Biochemist: The target is a peptide ABC transporter substrate-binding protein from Cyanobacteriota: MTGENLIFNPGSETDSLPDRESIKLIAIGSPEGVNELIHQLHNLNFRDATTWSRFLPTPNPNEVMKINTHYRRSSRTL

The starting antibody Fv, numbered sequentially along each chain, is: VH: QITLKESGPTLVKPTQTLTLTCTVSGFSLTRYDVHWIRQPPGKALEWLGVIYANGNTDYNAAFMSRLTITKDNSKNQVVLTMNNMDPVDTATYYCARADIIRQYLDYWGQGTLVTVSS VL: DIQMTQSPSSLSASVGDRVTITCKASQDVASLLAWYQQKPGKAPKLLIYDASKRFTGVPDRFSGSGYGTDFTFTISSLQPEDIATYFCQQSLDDPHTFGQGTKLEIK

Here is the predicted structure of the unmutated complex.
């Protein structure tokens, strides 16, 4: 049931809801190198280890990648 | 103290559905992945699947047509459901916690033997 | 699937002996290899991760080495409490396959 086509009405209260954009961090390298980087970023409290994707393939069969998506407030309304 | 404990039936008839619950303590299911592994008597360990901290799952392709892993973070429970059990599925079933980064299994439950027999 | 093959399937050794078990992967798994000990009637316990790093509380006599496809697990001086089956596991790719195990007994 799509009765939840609710309904953010942007015309009435939108000034308090700025646009958001995604920023992706992509780590590419050997599996152990990617894991080590994620460990370091976790320990620095920069990106939590649980927020990274699983290993994904790359065109280079010797490398893998993991992706971390971060959302931030866009400044484009000013 | 980190613990995991498997619970559920010890005897299942062929074609029935197995449901096992892994109850965890000492860590959060929102922070750690939990794996399911089984071991037929006298045989090697068989990886069944994982439920990630974020709730996504991956399954061993050999089982994925009849295997489902779910969890309730607030109840500290991970649930394995395996449909259409057969006597070859007789095994000790384990749940285990994975390291947050490297996926090695640092804490294991004691295991529960499930016998599938007519 | 990545196949993990252990050698030997079983072995018998005396207290104080150096014991070596090998694990071969059918594909390159880099250093993403762990070793587990399983005593009779018990769940496995982690000993070695990342091919060579000892898990917390694991005695110094246990060690691991290797990279890629060929891995070695060593007990430098066998103790009576080391009677167990030892398994390797790769964690690079699904399914995270285990070796068939090596049963270790004391003479």
């Amino acid at each position: 049931m799509t009765g939840e086509n609710l309904i953010f009405n942007p015309g009435s209260e939108t000034d308090s809801l700025p646009d958001r954009e995604s920023i992706k961090l992509i780590a590419i390298g050997s599996p152990e190198g990617v894991n080590e980087l994620i460990h370091q970023l976790h320990n620095l409290n920069f990106r939590d280890a649980t927020t990274w994707s699983r290993f994904l393939p790359t065109p280079n069969p010797n490398e893998v990648m993991k992706i971390n998506t971060h959302y931030r407030r866009s400044s484009r309304t000013l | 103290q980190i613990t995991l404990k498997e619970s559920g039936p010890t005897l299942v008839k062929p074609t029935q559905t197995l449901t096992l619950t892994c109850t965890v303590s000492g860590f959060s299911l929102t922070r750690y992945d939990v794996h399911w592994i089984r071991q037929p008597p006298g045989k090697a360990l068989e990886w069944l699947g994982v439920i990630y901290a974020n709730g996504n799952t991956d399954y061993n392709a050999a089982f994925m047509s009849r295997l489902t892993i779910t969890k309730d973070n607030s109840k500290n429970q991970v649930v394995l459901t395996m449909n259409n059990m057969d006597p070859v599925d007789t095994a000790t079933y384990y749940c285990a916690r994975a390291d947050i980064i490297r996926q090695y299994l640092d804490y294991w439950g004691q295991g529960t033997l499930v016998t599938v027999s007519s | 699937d990545i196949q993990m093959t252990q050698s030997p399937s079983s072995l018998s050794a005396s207290v104080g002996d150096r014991v070596t078990i090998t694990c071969k992967a059918s594909q390159d798994v880099a250093s993403l290899l762990a070793w587990y000990q399983q005593k009779p009637g018990k769940a496995p316990k982690l000993l070695i991760y990342d091919a060579s790093k000892r898990f917390t509380g694991v005695p110094d006599r246990f060690s691991g080495s290797g990279y890629g496809t060929d891995f070695t697990f060593t007990i430098s001086s066998l103790q009576p409490e080391d009677i167990a089956t030892y398994f390797c596991q790769q964690s690079l790719d699904d399914p995270h396959t285990f070796g068939q195990g090596t049963k270790l007994e004391i003479k």

Structural biologist: All the structures are predicted, and the binding outcomes are computed from them rather than measured.

Biochemist: With H: for heavy, L: for light and target residues unprefixed, what does L:S31H/L:L92I do?

Structural biologist: Predicted affinity decreases. Originally L:Ser31 grazes Glu32 and L:Leu92 rests against Pro31, both on a target helix. The variant cannot be placed reliably, so neither swap takes the blame alone. The starting design stays.

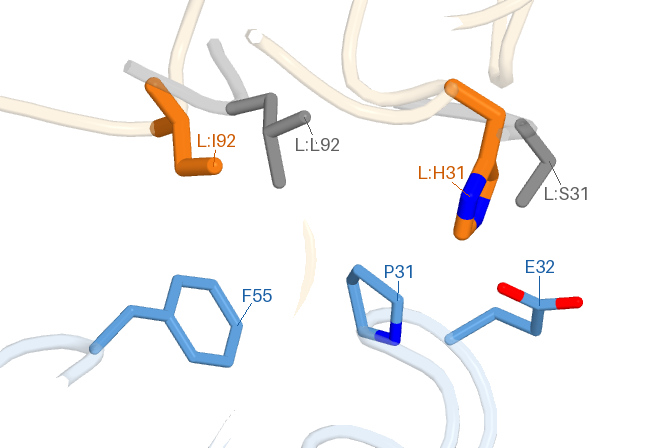
L:S31H/L:L92I near Pro31, Glu32 and Phe55, with old side chains gray, new ones orange and target residues blue. The close-ups each come from a single predicted structure, whose polar contacts are dashed; only those that persist from model to model count as bonds in the text.

Biochemist: What about H:I100V/L:D94E?

Structural biologist: A predicted gain, making this the best design so far. Valine keeps isoleucine's contacts with Ala49 and Thr50, and H:Ile101 picks up Ile38. L:Asp94 has no steady partner, whereas the longer glutamate forms a salt bridge with Arg54. That reach may help, though the swaps aren't separated.

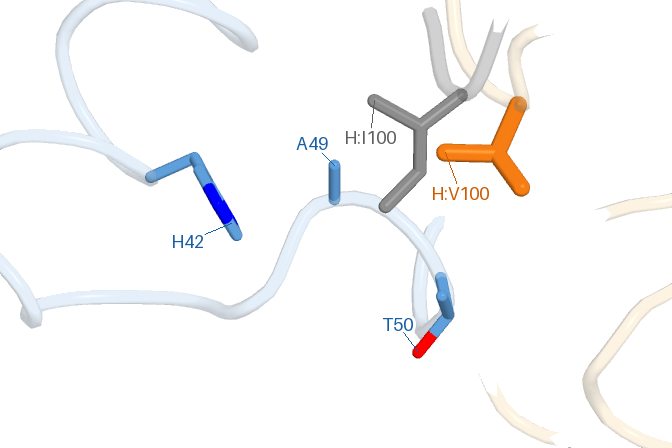
H:I100V beside His42, Ala49 and Thr50.

Biochemist: Building on that, H:R31N/H:I101H?

Structural biologist: Predicted affinity decreases sharply, leaving no dependable pose. Asparagine lacks the charge for H:Arg31's salt bridge to Asp48, and polar histidine may fit poorly where H:Ile101 nestles among Asn35, Ile38, His39 and Ala49.

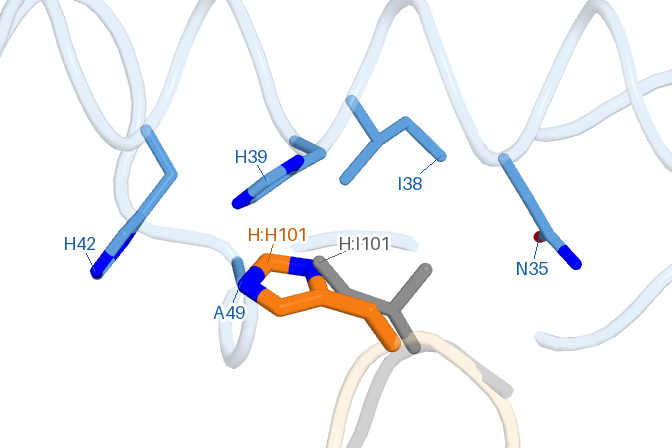
H:I101H overlaid on the earlier pose, near Asn35, Ile38 and His39.

Biochemist: How does H:V100W/L:L32I fare?

Structural biologist: It is computed to be very unfavorable, and its placement is uncertain. Tryptophan may crowd valine's spot against Ala49 and Thr50, while isoleucine could disturb L:Leu32's fit against Pro31 and Phe55.

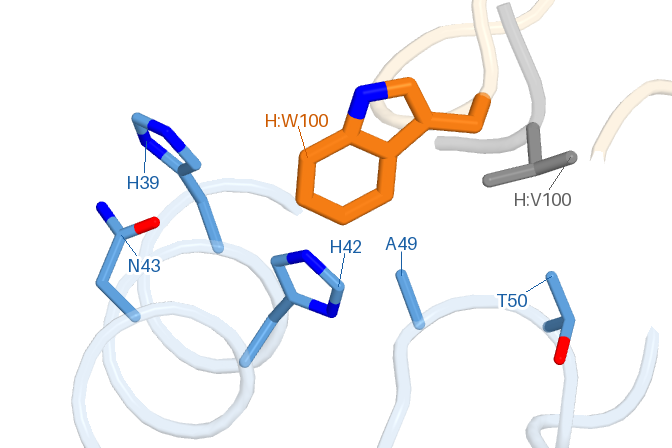
H:V100W on the earlier pose, near His42, Ala49 and Thr50.

Biochemist: And H:I101L alone?

Structural biologist: A large predicted loss, with no trustworthy pose. Leucine matches isoleucine in size and greasiness but branches farther out, which suggests that the helical surface around Ile38 and His39 selects for shape.

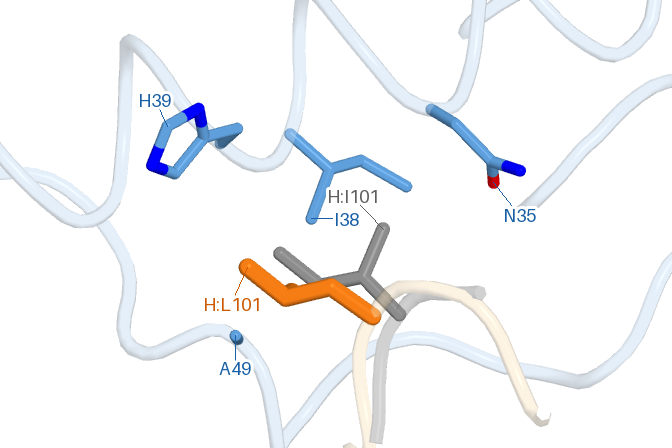
H:I101L on the earlier pose, beside Ile38, His39 and Ala49.

Biochemist: What does L:L92I do by itself?

Structural biologist: It is predicted to weaken binding greatly. L:Leu92 lies against Pro31 and Phe55, and moving its branch may spoil that fit in this background, but there is no reliable structure to check.

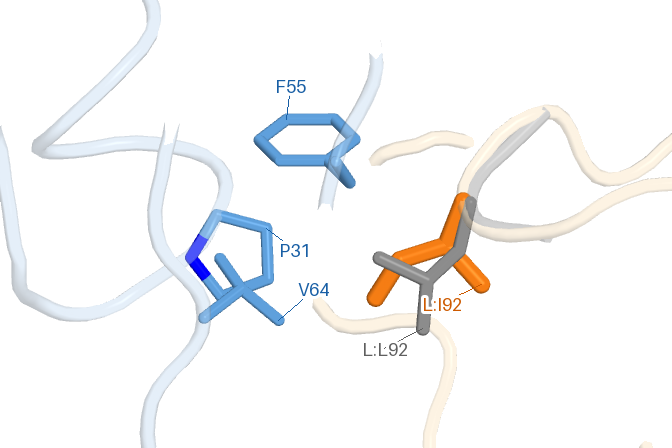
L:L92I on the earlier pose, near Pro31, Phe55 and Val64.

Biochemist: How about H:R31Y/L:A30T?

Structural biologist: The pair is predicted to be very harmful, and the binding mode is unresolved. Tyrosine cannot replace arginine's charge opposite Asp48, and threonine adds bulk where L:Ala30 meets Pro31. Either could matter.

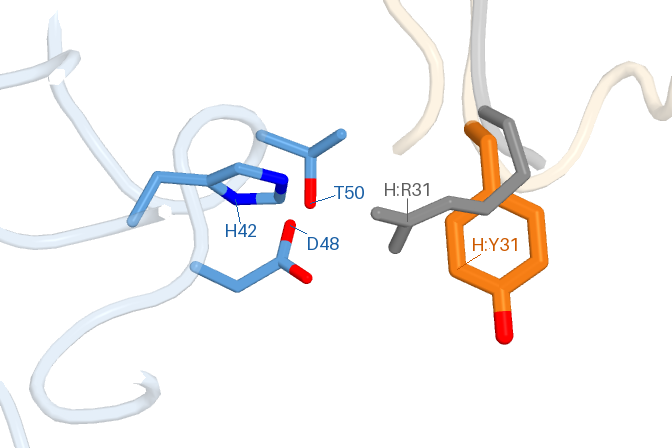
H:R31Y on the earlier pose, near His42, Asp48 and Thr50.

Biochemist: What happens with H:I101Y?

Structural biologist: Predicted affinity decreases steeply. No convincing pose emerges, but the aromatic ring is plausibly too large for isoleucine's place between Asn35, Ile38, His39 and Ala49.

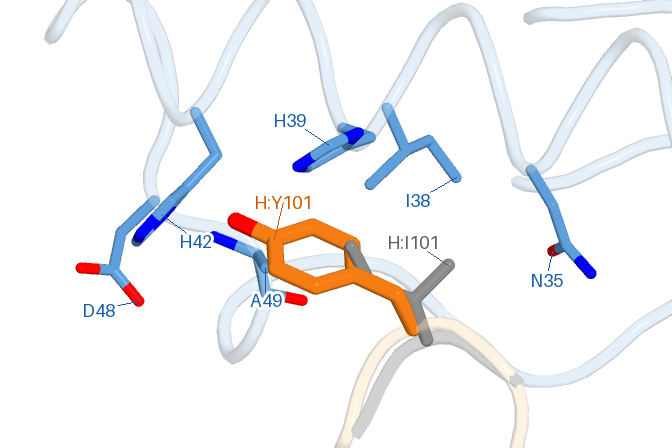
H:I101Y on the earlier pose, among Asn35, Ile38, His39 and Ala49.

Biochemist: And L:D93F?

Structural biologist: Predicted affinity increases greatly, and this becomes the best design so far. Aspartate only brushes Arg54, whereas phenylalanine settles against Phe55, Leu56, Pro57 and Val64, probably burying a hydrophobic patch that a carboxylate cannot use. Hydrogen bonds also appear from H:Asn54 to Thr50's backbone and between L:Ser31 and Glu32.

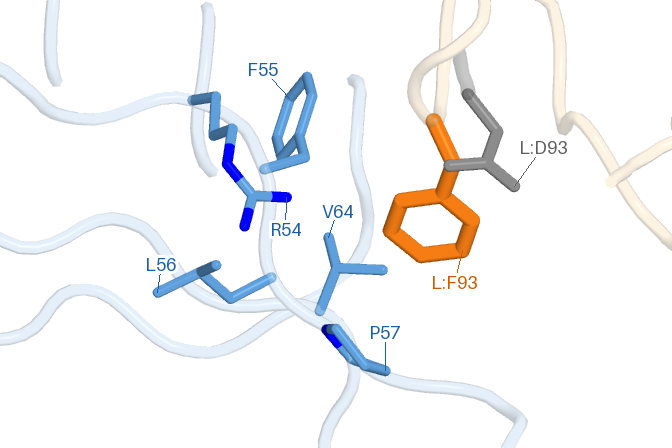
L:D93F with Arg54, Phe55, Leu56, Pro57 and Val64.

Biochemist: From there, what does H:D58Y/L:L92I give?

Structural biologist: It is predicted to strengthen binding, so both swaps carry forward. H:Tyr58 trades aspartate's salt bridge with Arg54 for packing, and L:Glu94 now leans on that arginine too. L:Ile92 keeps Pro31 and exchanges Phe55 for Val64, while H:Asn54 loses its hydrogen bond. Perhaps L:Phe93 covering Phe55 makes the previously harmful isoleucine tolerable.

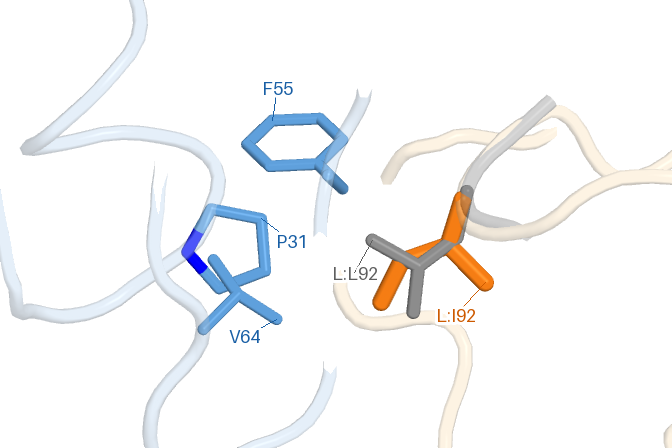
L:L92I beside Pro31, Phe55 and Val64.

Biochemist: What about H:Y58F?

Structural biologist: It is predicted to be harmless but no improvement, so tyrosine stays. Both rings lie against Arg54, suggesting that the hydroxyl is dispensable. H:Asn54 regains its bond to Thr50's backbone.

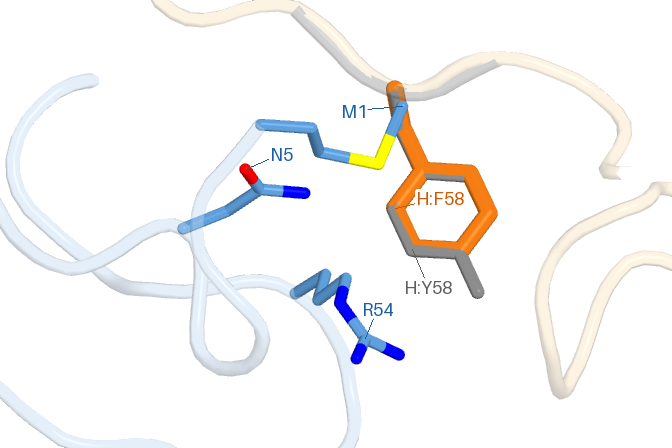
H:Y58F near Arg54, with the old binder laid onto the new pose.

Biochemist: And the trial with H:N54D/H:I101G?

Structural biologist: A large predicted loss. Glycine strips away H:Ile101's packing and merely skims Asn35 and Ala49, while H:Asp54 loses asparagine's faint touch on Thr50. The pose shifts, and L:Ile92 leaves Val64. The missing isoleucine is a likely cause, though not isolated here.

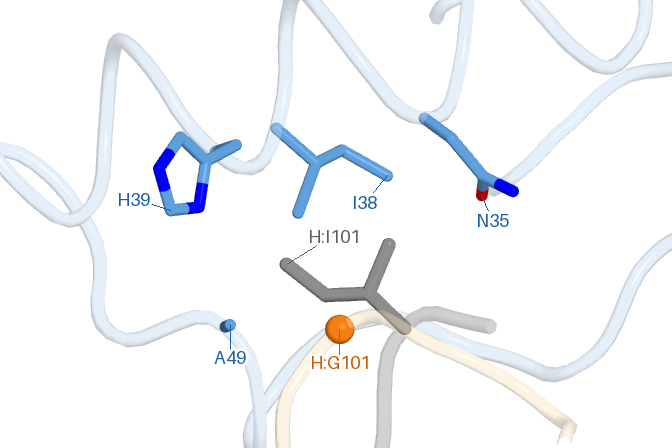
H:I101G beside Asn35, Ile38, His39 and Ala49.

Biochemist: How does L:A30S/L:I92L compare?

Structural biologist: Predicted affinity is essentially unchanged, and the best design so far stands. Serine meets Pro31 as alanine does, leucine takes Phe55 in place of Val64, and L:Ser31 loses its packing against Glu32. Either isomer now seems acceptable at L:92.

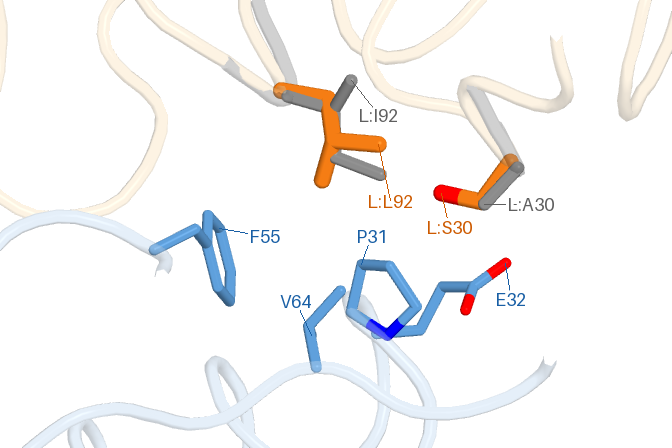
L:A30S/L:I92L near Pro31, Glu32, Phe55 and Val64.

Biochemist: What comes of H:T30S/L:A30R?

Structural biologist: It is computed to be unfavorable. Both residues at H:30 only graze Thr50. L:Arg30 keeps Pro31 and reaches Asn62, hydrogen bonding to its backbone, but Glu32 loses packing from L:Ser31 and L:Tyr67, along with the tyrosine's hydrogen bond. Those losses may outweigh the new contact.

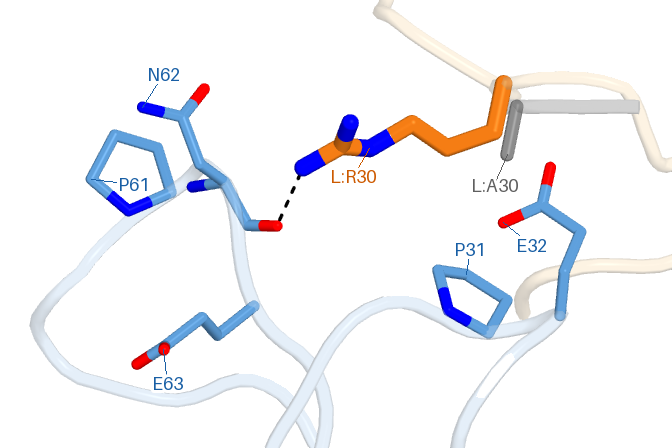
L:A30R with Pro31, Glu32 and Asn62.

Biochemist: And H:Y52D/H:V100Q?

Structural biologist: Predicted affinity decreases markedly. H:Asp52 loses tyrosine's light contact with Arg54, while H:Gln100 still meets Ala49 and Thr50. H:Asn54 regains its hydrogen bond, but L:Leu32 leaves Pro31 and L:Ile92 leaves Val64. Burying a polar amide or removing the ring could be costly.

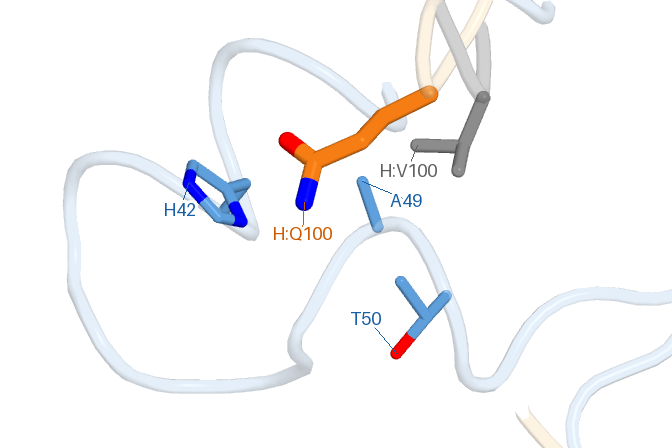
H:V100Q beside His42, Ala49 and Thr50.

Biochemist: What does L:L32W/L:E94D do?

Structural biologist: It is predicted to be very harmful, with no credible pose. Tryptophan may overfill leucine's space by Pro31 and Phe55, and the shorter aspartate may give up glutamate's salt bridge with Arg54.

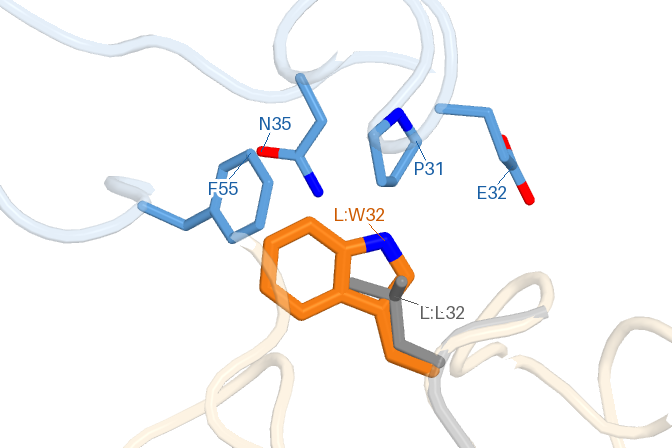
L:L32W on the earlier pose, near Pro31, Asn35 and Phe55.

Biochemist: How about H:V100I/L:S31M?

Structural biologist: It is predicted to weaken binding substantially. Methionine touches Glu32 but lacks serine's hydrogen bonds to it. H:Ile100 keeps Ala49 and Thr50, yet H:Ile101 loses Ile38 and L:Leu32 loses Pro31. Both the missing bonds and the added bulk could contribute.

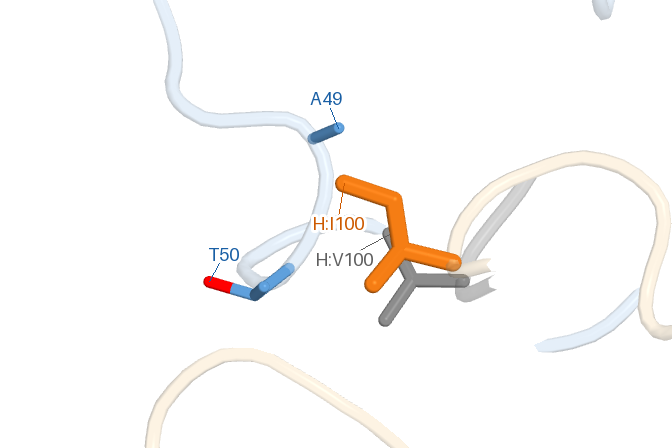
H:V100I beside Ala49 and Thr50.

Biochemist: Which design is best overall?

Structural biologist: The one carrying H:D58Y/H:I100V/L:L92I/L:D93F/L:D94E, with a confidently modelled interface and a large predicted gain over the start: VH: QITLKESGPTLVKPTQTLTLTCTVSGFSLTRYDVHWIRQPPGKALEWLGVIYANGNTYYNAAFMSRLTITKDNSKNQVVLTMNNMDPVDTATYYCARADVIRQYLDYWGQGTLVTVSS VL: DIQMTQSPSSLSASVGDRVTITCKASQDVASLLAWYQQKPGKAPKLLIYDASKRFTGVPDRFSGSGYGTDFTFTISSLQPEDIATYFCQQSIFEPHTFGQGTKLEIK

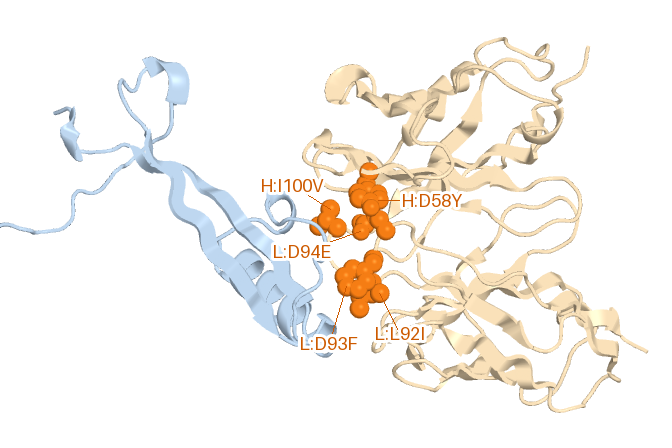
The final complex, target pale blue and binder pale orange, with side chains that differ from the start as orange spheres.

Biochemist: So what does this target want from a binder?

Structural biologist: The predictions favor phenylalanine at L:93 on the Phe55, Leu56, Pro57 and Val64 patch, and isoleucine at H:101 against the helix bearing Ile38. Single swaps support both. Paired swaps point, less firmly, to compact valine at H:100, leucine at L:32 and a small residue at L:30. With L:Phe93 present, L:92 appears to accept leucine or isoleucine.

Around that packing, they favor partners for the target's charges: H:Arg31 for Asp48, L:Glu94 and an aromatic ring at H:58 for Arg54, and hydrogen bonds from L:Ser31 and L:Tyr67 for Glu32. They argue against reshaping H:Ile101 and, more tentatively, against bulky residues at H:100 or L:30 through L:32, or new contacts made at Glu32's expense.